# Designing a minibinder against flagellar protein FliS

A tryptophan, flanked by leucine and isoleucine side chains, marks the largely helical site considered here on FliS, a flagellar protein from Rhodobacterales. The starting binder was a 93-residue protein that met it with four helices and a loop. All structures and changes in binding came from computation, and none was measured.

Target sequence: MSIALARSRYRQAQSANAAEVDNPHEIILVTLRELERSLSVLATSFGEGVKAPDEHTSRALTAIYILQSSLDFEKGGDIATSLFQLYEYSRQQILALMRRDPEAQIVAARDCISDVMSAWRQIGPEVGGKPS

Starting binder: MPNIFEIVRKIKKFFKKARKERKKNGKPSSTLLEIIEYALFFGGDEYSSAFRKVMKKYLKLVKNGEMTIEEAFKFIEDFYKALFGLDDDDDDD

Modelled complex:
């Protein structure tokens, strides 16, 4: 049901608003925030020795694939390469967590994403943005 | 294994440059912002372009209060799964 509804809303939005104005800073911030949120749930579950909900694992991997697939290495250059490496590190730690590897560095992955998100947030139009 | 902390430091340094420009000039230079946007979200291939349009549409609905952030990510996740054939539908492709 939800997939069919999403496809219908996507077709309507695409045809009606093809030339819409975007706010790249806000789009990127929301995407990073959702990744950081999912990683936080995974990190907490890992530290407590309990299984993380499958939905947060799926959301984190989906967000990482989206972020990696959206990179433009020709125009983004070295910084796009660096971001790809951060996302790949995070993906590897999630996969290690799913394999029940006790050496998974999921907390480090969450902290790294959080640091980058905080730095990105501080570029935005908000006056005196709060640290994450 | 790459040194993830050096990678993150490089990313933060680049973003701090953009922040300094914003404080000094009111916004980062157009070139700097464009590089960051392409490095983070707006890849050049046609597939990423189609996905970016869908992402922008749903995130705009969130900004307008028509959808929650959680709902928007759920729809984007479902679209992503459908786009890459991760759904078990009966297409023979």
């Amino acid at each position: 049901m939800s997939i069919a509804l999403a496809r219908s809303r996507y077709r309507q939005a695409q045809s009606a608003n093809a030339a819409e104005v975007d706010n790249p800073h806000e789009i990127i911030l929301v995407t990073l925030r959702e990744l950081e949120r999912s990683l936080s749930v995974l990190a907490t579950s890992f530290g407590e020795g309990v299984k993380a909900p499958d939905e947060h694992t799926s959301r984190a991997l989906t967000a990482i694939y989206i972020l990696q697939s959206s990179l433009d290495f020709e125009k983004g250059g070295d910084i796009a390469t660096s971001l790809f490496q951060l996302y790949e590190y995070s993906r590897q730690q999630i996969l290690a967590l799913m394999r029940r590897d006790p050496e998974a560095q999921i907390v480090a992955a969450r902290d790294c994403i959080s640091d980058v998100m905080s730095a990105w947030r501080q570029i935005g139009p908000e006056v005196g943005g709060k640290p994450s | 294994m790459p040194n993830i902390f050096e990678i993150v430091r490089k990313i933060k340094k680049f973003f701090k440059k953009a922040r300094k420009e914003r404080k000094k000039n009111g916004k980062p230079s157009s070139t700097l912002l464009e590089i960051i946007e392409y490095a983070l979200f707006f890849g050049g291939d046609e597939y990423s372009s189609a996905f970016r349009k869908v992402m922008k549409k749903y995130l705009k609905l969130v900004k307008n209060g028509e959808m929650t952030i959680e709902e928007a990510f759920k729809f984007i996740e479902d679209f992503y799964k459908a786009l890459f054939g991760l759904d078990d539908d009966d297409d023979d492709d």

Each mutant was made from the best design so far and compared with it.

## Helix 2 and the adjoining loop

With Tyr38 to Ser, Phe42 to Asn and Phe51 to Leu, the first mutant was predicted to rank above the starting binder. In the loop, Asn42 traded contact with target Pro24 for a backbone hydrogen bond to target Ser70. The backbone bond to target Asp72 passed from binder position 38 to Ala39, while Leu51 in helix 3 touched target Tyr65 as well as Ile66. All three replacements were kept, though none could be credited alone.

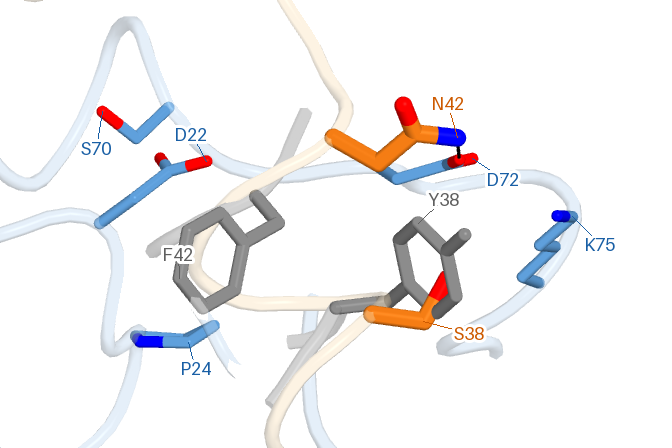
Tyr38 to Ser and Phe42 to Asn near target Pro24, Ser70, Asp72 and Lys75, with old side chains gray, new ones orange and target residues blue. Throughout, dashed lines are the polar contacts of just the one model drawn; the text goes by what most predictions agree on, which may be fewer bonds.

Computationally, the mutant carrying Leu40 to Pro bound far less favorably than the best design so far. Leucine had nestled against target Ile28, Leu83 and Trp120, whereas proline only grazed Ser69 and Ser70. The binder moved and lost backbone bonds to target Asp72 and Ser70. Proline probably both emptied a hydrophobic pocket and distorted helix 2, so leucine stayed.

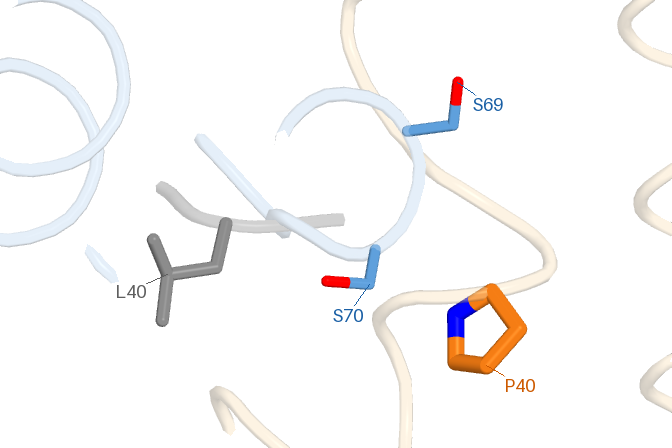
Leu40 to Pro near target Ser69 and Ser70, with the old binder laid onto the new pose.

## Helices 4 and 1

Phe73 to Trp, in helix 4, was a predicted winner and was carried forward. The larger ring kept contact with target Thr31 and Glu34 and extended to Arg59, Ala63 and Ile66, suggesting that phenylalanine had left space unfilled. Binder Glu77 also gained a salt bridge to target Arg59.

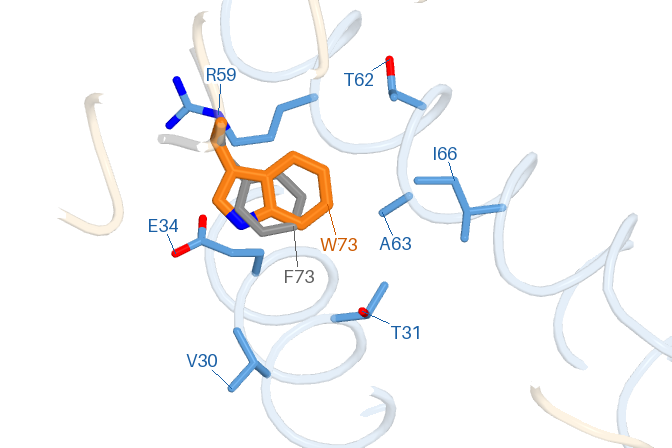
Phe73 to Trp among target Thr31, Glu34, Arg59, Ala63 and Ile66.

Carrying Arg22 to Glu in helix 1, the next mutant improved in modelled binding and became the best design so far. Arginine had rested against target Pro125, while glutamate only brushed Ile123. Binder Ser38 gained a hydrogen bond to target Lys75, but the local contacts did not explain the improvement.

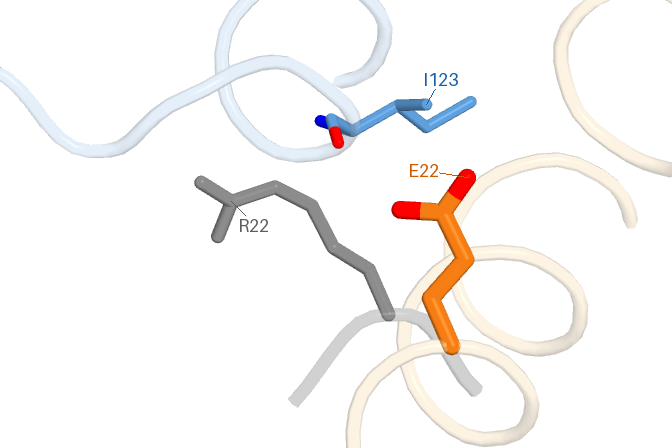
Arg22 to Glu near target Ile123, with the old binder laid onto the new pose.

With Phe5 to Lys, Val8 to Ala and Tyr80 to Val, predicted engagement of the target waned sharply, and the set was dropped. In helix 1, Lys5 retained little of the ring's contact with target Cys112, and Ala8 no longer reached target Val116. In helix 4, Val80 held target Thr62 but lost Tyr65. Removing two aromatic rings was a plausible cause, although no replacement was isolated.

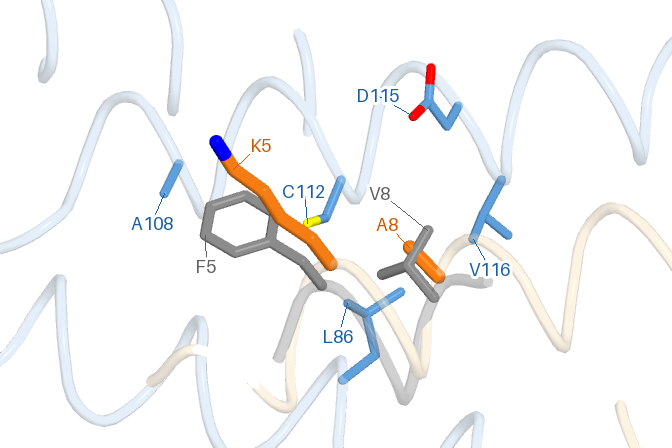
Val8 to Ala and Phe5 to Lys near target Ala108, Cys112 and Val116.

The Val8 to Tyr replacement greatly reduced predicted affinity and was discarded. Tyrosine gained a hydrogen bond to target Asp115, but the binder was displaced: its Ile4 and Phe5 left target Cys112, and its Ile11 left Val116. The ring was probably too bulky for this closely fitted helix face.

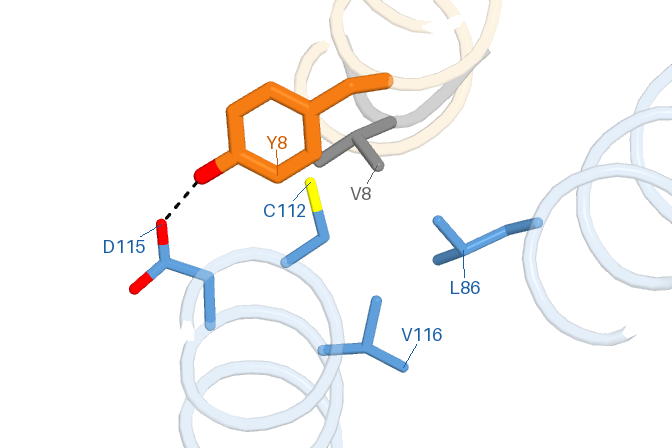
Val8 to Tyr beside target Cys112, Asp115 and Val116.

## Around target Ser70 and His25

With Arg52 to Ser in helix 3, the binder was expected to rank far below the best design so far. Arginine had lain against target Ser70 and hydrogen-bonded to it, whereas serine made no lasting contact. Bonds from helix 2 to target Asp72 and Lys75 also vanished, suggesting that the long side chain steadied the whole region. Arg52 was retained.

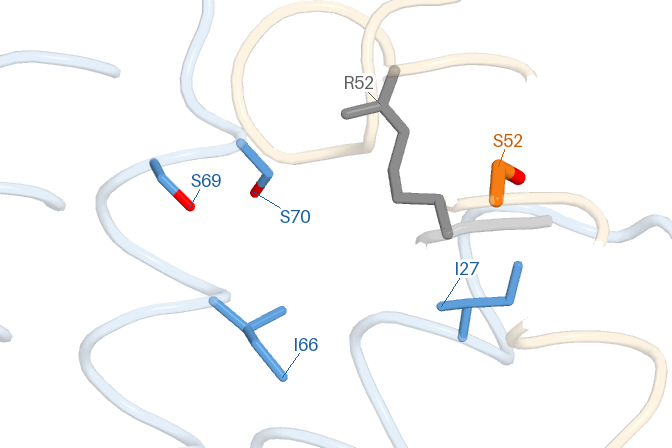
Arg52 to Ser near target Ile66, Ser69 and Ser70.

In the computation, the Asn42 to Leu mutant bound much less favorably, so asparagine remained. Like the original phenylalanine, leucine leaned on target Pro24 and lacked the backbone bond to Ser70, and the binder settled differently. Hydrophobic side chains here may have drawn the loop away from its hydrogen-bonding position.

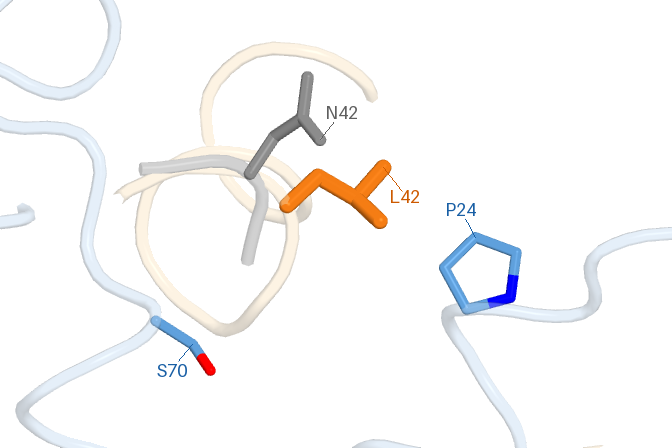
Asn42 to Leu with target Pro24 and Ser70.

Glu37 to Leu, in helix 2, was a heavy loser for predicted binding and was set aside. Leucine still touched target Pro24, His25 and Trp120, but its side chain could not hydrogen-bond to the His25 backbone as glutamate had. Nonpolar contact apparently did not make up for that bond.

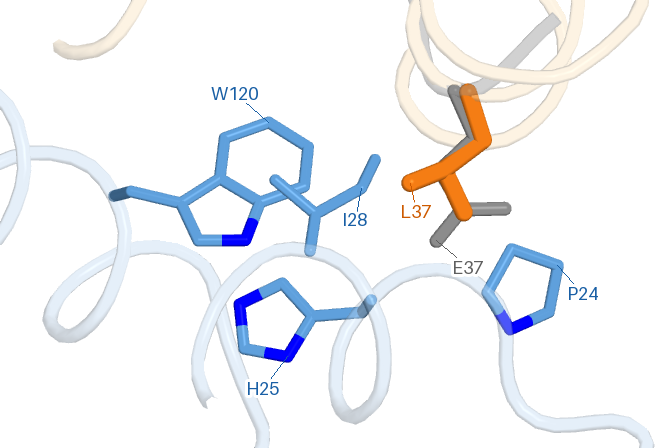
Glu37 to Leu among target Pro24, His25, Ile28 and Trp120.

## Across the binding face

Carrying Leu59 to Ala, Lys81 to Leu and Ala82 to Tyr, the binder was severely impaired in modelled binding. Ala59 in helix 3 exchanged target Val30 for Val21. In helix 4, position 81 stayed marginal, and Tyr82 lost the contact with target Ala6. Binder Glu37 also withdrew from target Pro24 and His25. The cause could not be assigned, and none of the three was kept.

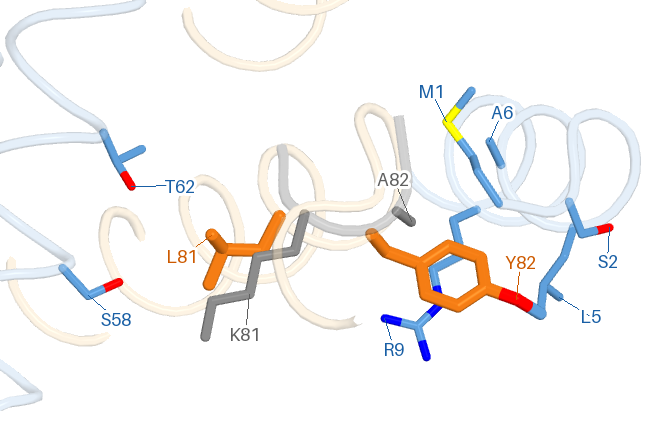
Ala82 to Tyr and Lys81 to Leu near target Ala6, Arg9 and Ser58.

With Leu33 to Ala, Glu37 to Trp, Phe41 to Leu and Glu70 to Gln, computed engagement fell steeply, and this mutant was also dropped. Ala33 lost target Ile123, Leu41 lost target Ile27 and Ile66, and neutral Gln70 gave up a salt bridge to target Arg59. Trp37, like leucine before it, lacked the bond to the target's His25 backbone. Any of these losses could have contributed.

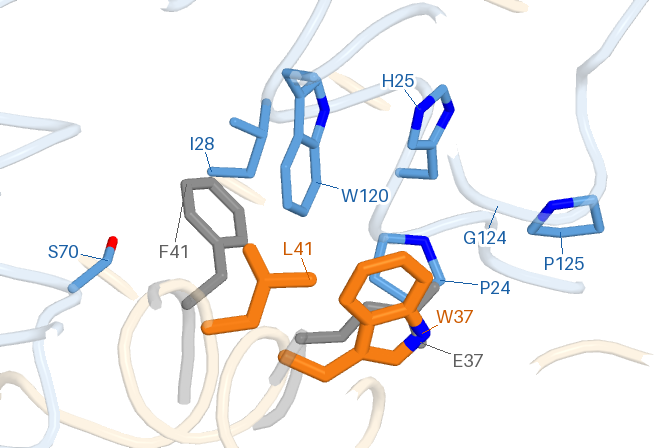
Phe41 to Leu and Glu37 to Trp near target Pro24, His25, Ile28 and Trp120.

Together, Ile4 to Pro, Val8 to Ala, Met55 to Leu and Glu70 to Asp enhanced predicted affinity, and all were adopted. Pro4 kept only target Tyr89 and Ala8 only Cys112, while binder Phe5 and Lys12 gained target Ala108 and Ala119, respectively. Leu55 in helix 3 switched from target Ile66 to Ile27. Asp70 in helix 4 formed salt bridges to both Arg37 and Arg59 of the target. No single replacement could take the credit, but Ala8 was evidently tolerable, which cast suspicion on its earlier companions, Lys5 and Val80.

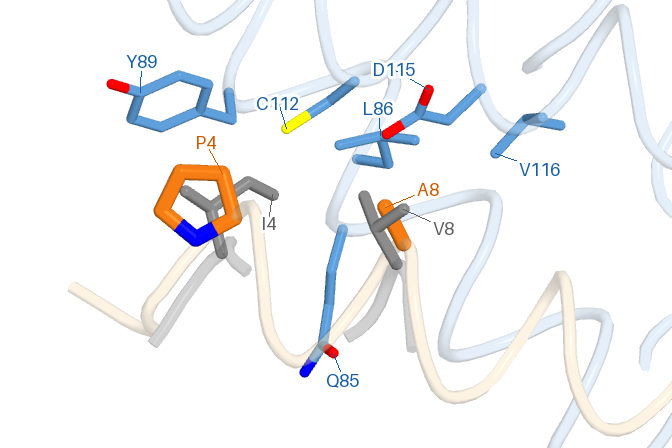
Ile4 to Pro and Val8 to Ala facing target Leu86, Tyr89, Cys112 and Val116.

With Ile35 to Lys, Leu40 to Pro and Arg52 to Glu, the binder was predicted to rank far below the best design so far and was rejected. It could not be placed reliably on the target, so its contacts were unknown. Ile35 had made no stable contact, but binder Leu40 had touched target Leu83 and Trp120, and Arg52 had bonded to target Ser70. Replacing either of those two alone had already been costly.

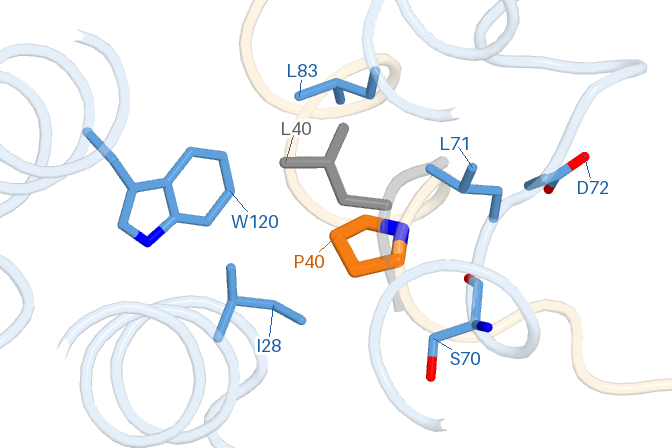
Leu40 to Pro with target Ile28, Ser70, Leu83 and Trp120.

## The flanks of the interface

Computationally, the mutant with Phe15 to Leu, Tyr80 to Trp and Lys81 to Asn bound far less favorably and was not kept. Leu15 in helix 1 preserved contact with target Ala119 and Trp120 and added Ile123. Trp80 still met target Thr62 and Tyr65, and Asn81 lost only a faint touch on Ser58. These local changes explained little, although helix 2 lost its hydrogen bonds to target His25 and Lys75.

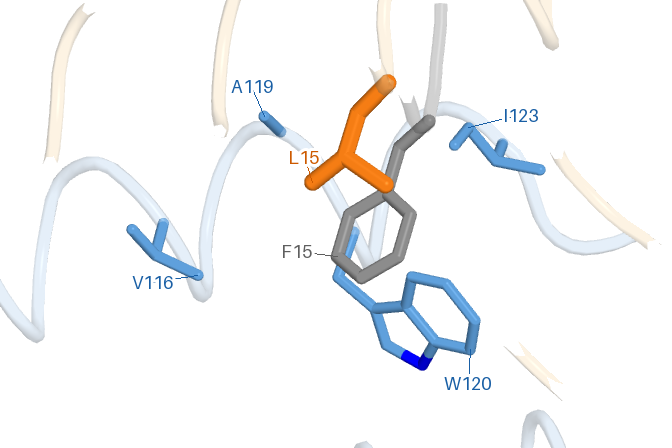
Phe15 to Leu beside target Ala119, Trp120 and Ile123.

The combination of Ser38 to Glu, Leu40 to Ala and Ile69 to Lys was a predicted loser and was dropped. Glu38 formed a salt bridge to target Lys75, but Ala40 hardly reached target Leu83 and Trp120. Lys69 in helix 4 left target Glu34 and brought positive charge near Arg37. An underfilled pocket and charge repulsion may together have outweighed the new bridge.

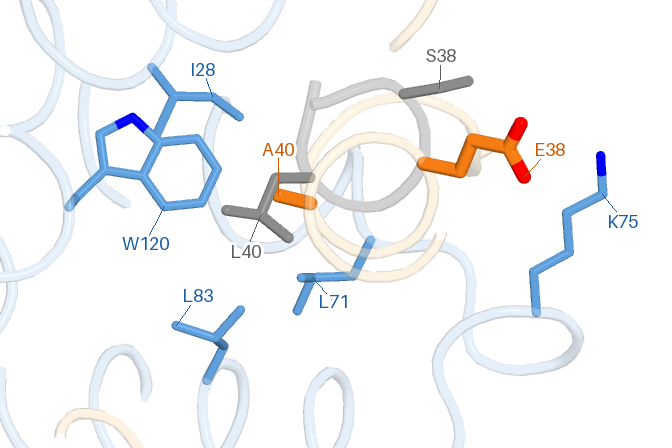
Leu40 to Ala and Ser38 to Glu near target Lys75, Leu83 and Trp120.

Carrying Ile69 to Glu, the binder was greatly impaired in predicted binding, so isoleucine stayed. Glutamate gave up contact with target Glu34 for salt bridges to Arg33 and Arg37. The binder moved, and its Glu37 lost target His25 and Trp120. The new bridges may have been gained at the expense of the central interface.

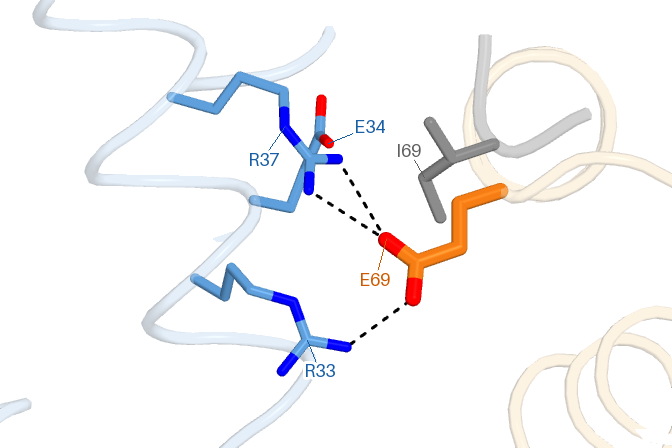
Ile69 to Glu with target Arg33, Glu34 and Arg37.

## What the FliS site wants

The best design overall carried Pro4, Ala8, Glu22, Ser38, Asn42, Leu51, Leu55, Asp70 and Trp73. It was predicted to bind far better than the starting design, with a confidently modelled interface.

Final binder: MPNPFEIARKIKKFFKKARKEEKKNGKPSSTLLEIIESALFNGGDEYSSALRKVLKKYLKLVKNGEMTIDEAWKFIEDFYKALFGLDDDDDDD

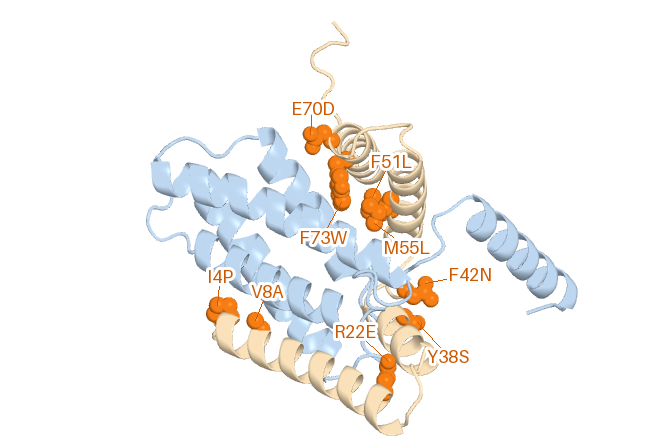
The whole final complex, with the target pale blue, the binder pale orange and side chains that differ from the start as orange spheres.

At the center, the predictions favored leucine at binder position 40 against target Leu83 and Trp120, and glutamate at 37 bonded to the target's His25 backbone. They also favored asparagine at 42 and arginine at 52, holding target Ser70 through backbone and side chain, respectively. In helix 4, they preferred tryptophan at 73 and an uncharged isoleucine at 69. With less certainty, because these changed only in groups, they supported aromatic rings at 5, 41 and 80, and an acid at 70 facing target Arg37 and Arg59.

The predictions argued against bulk at binder position 8, proline at 40, and hydrophobic side chains at 37 or 42. They gave no reward for a new hydrogen bond or salt bridge that came with displacement of the binder and loss of established contacts.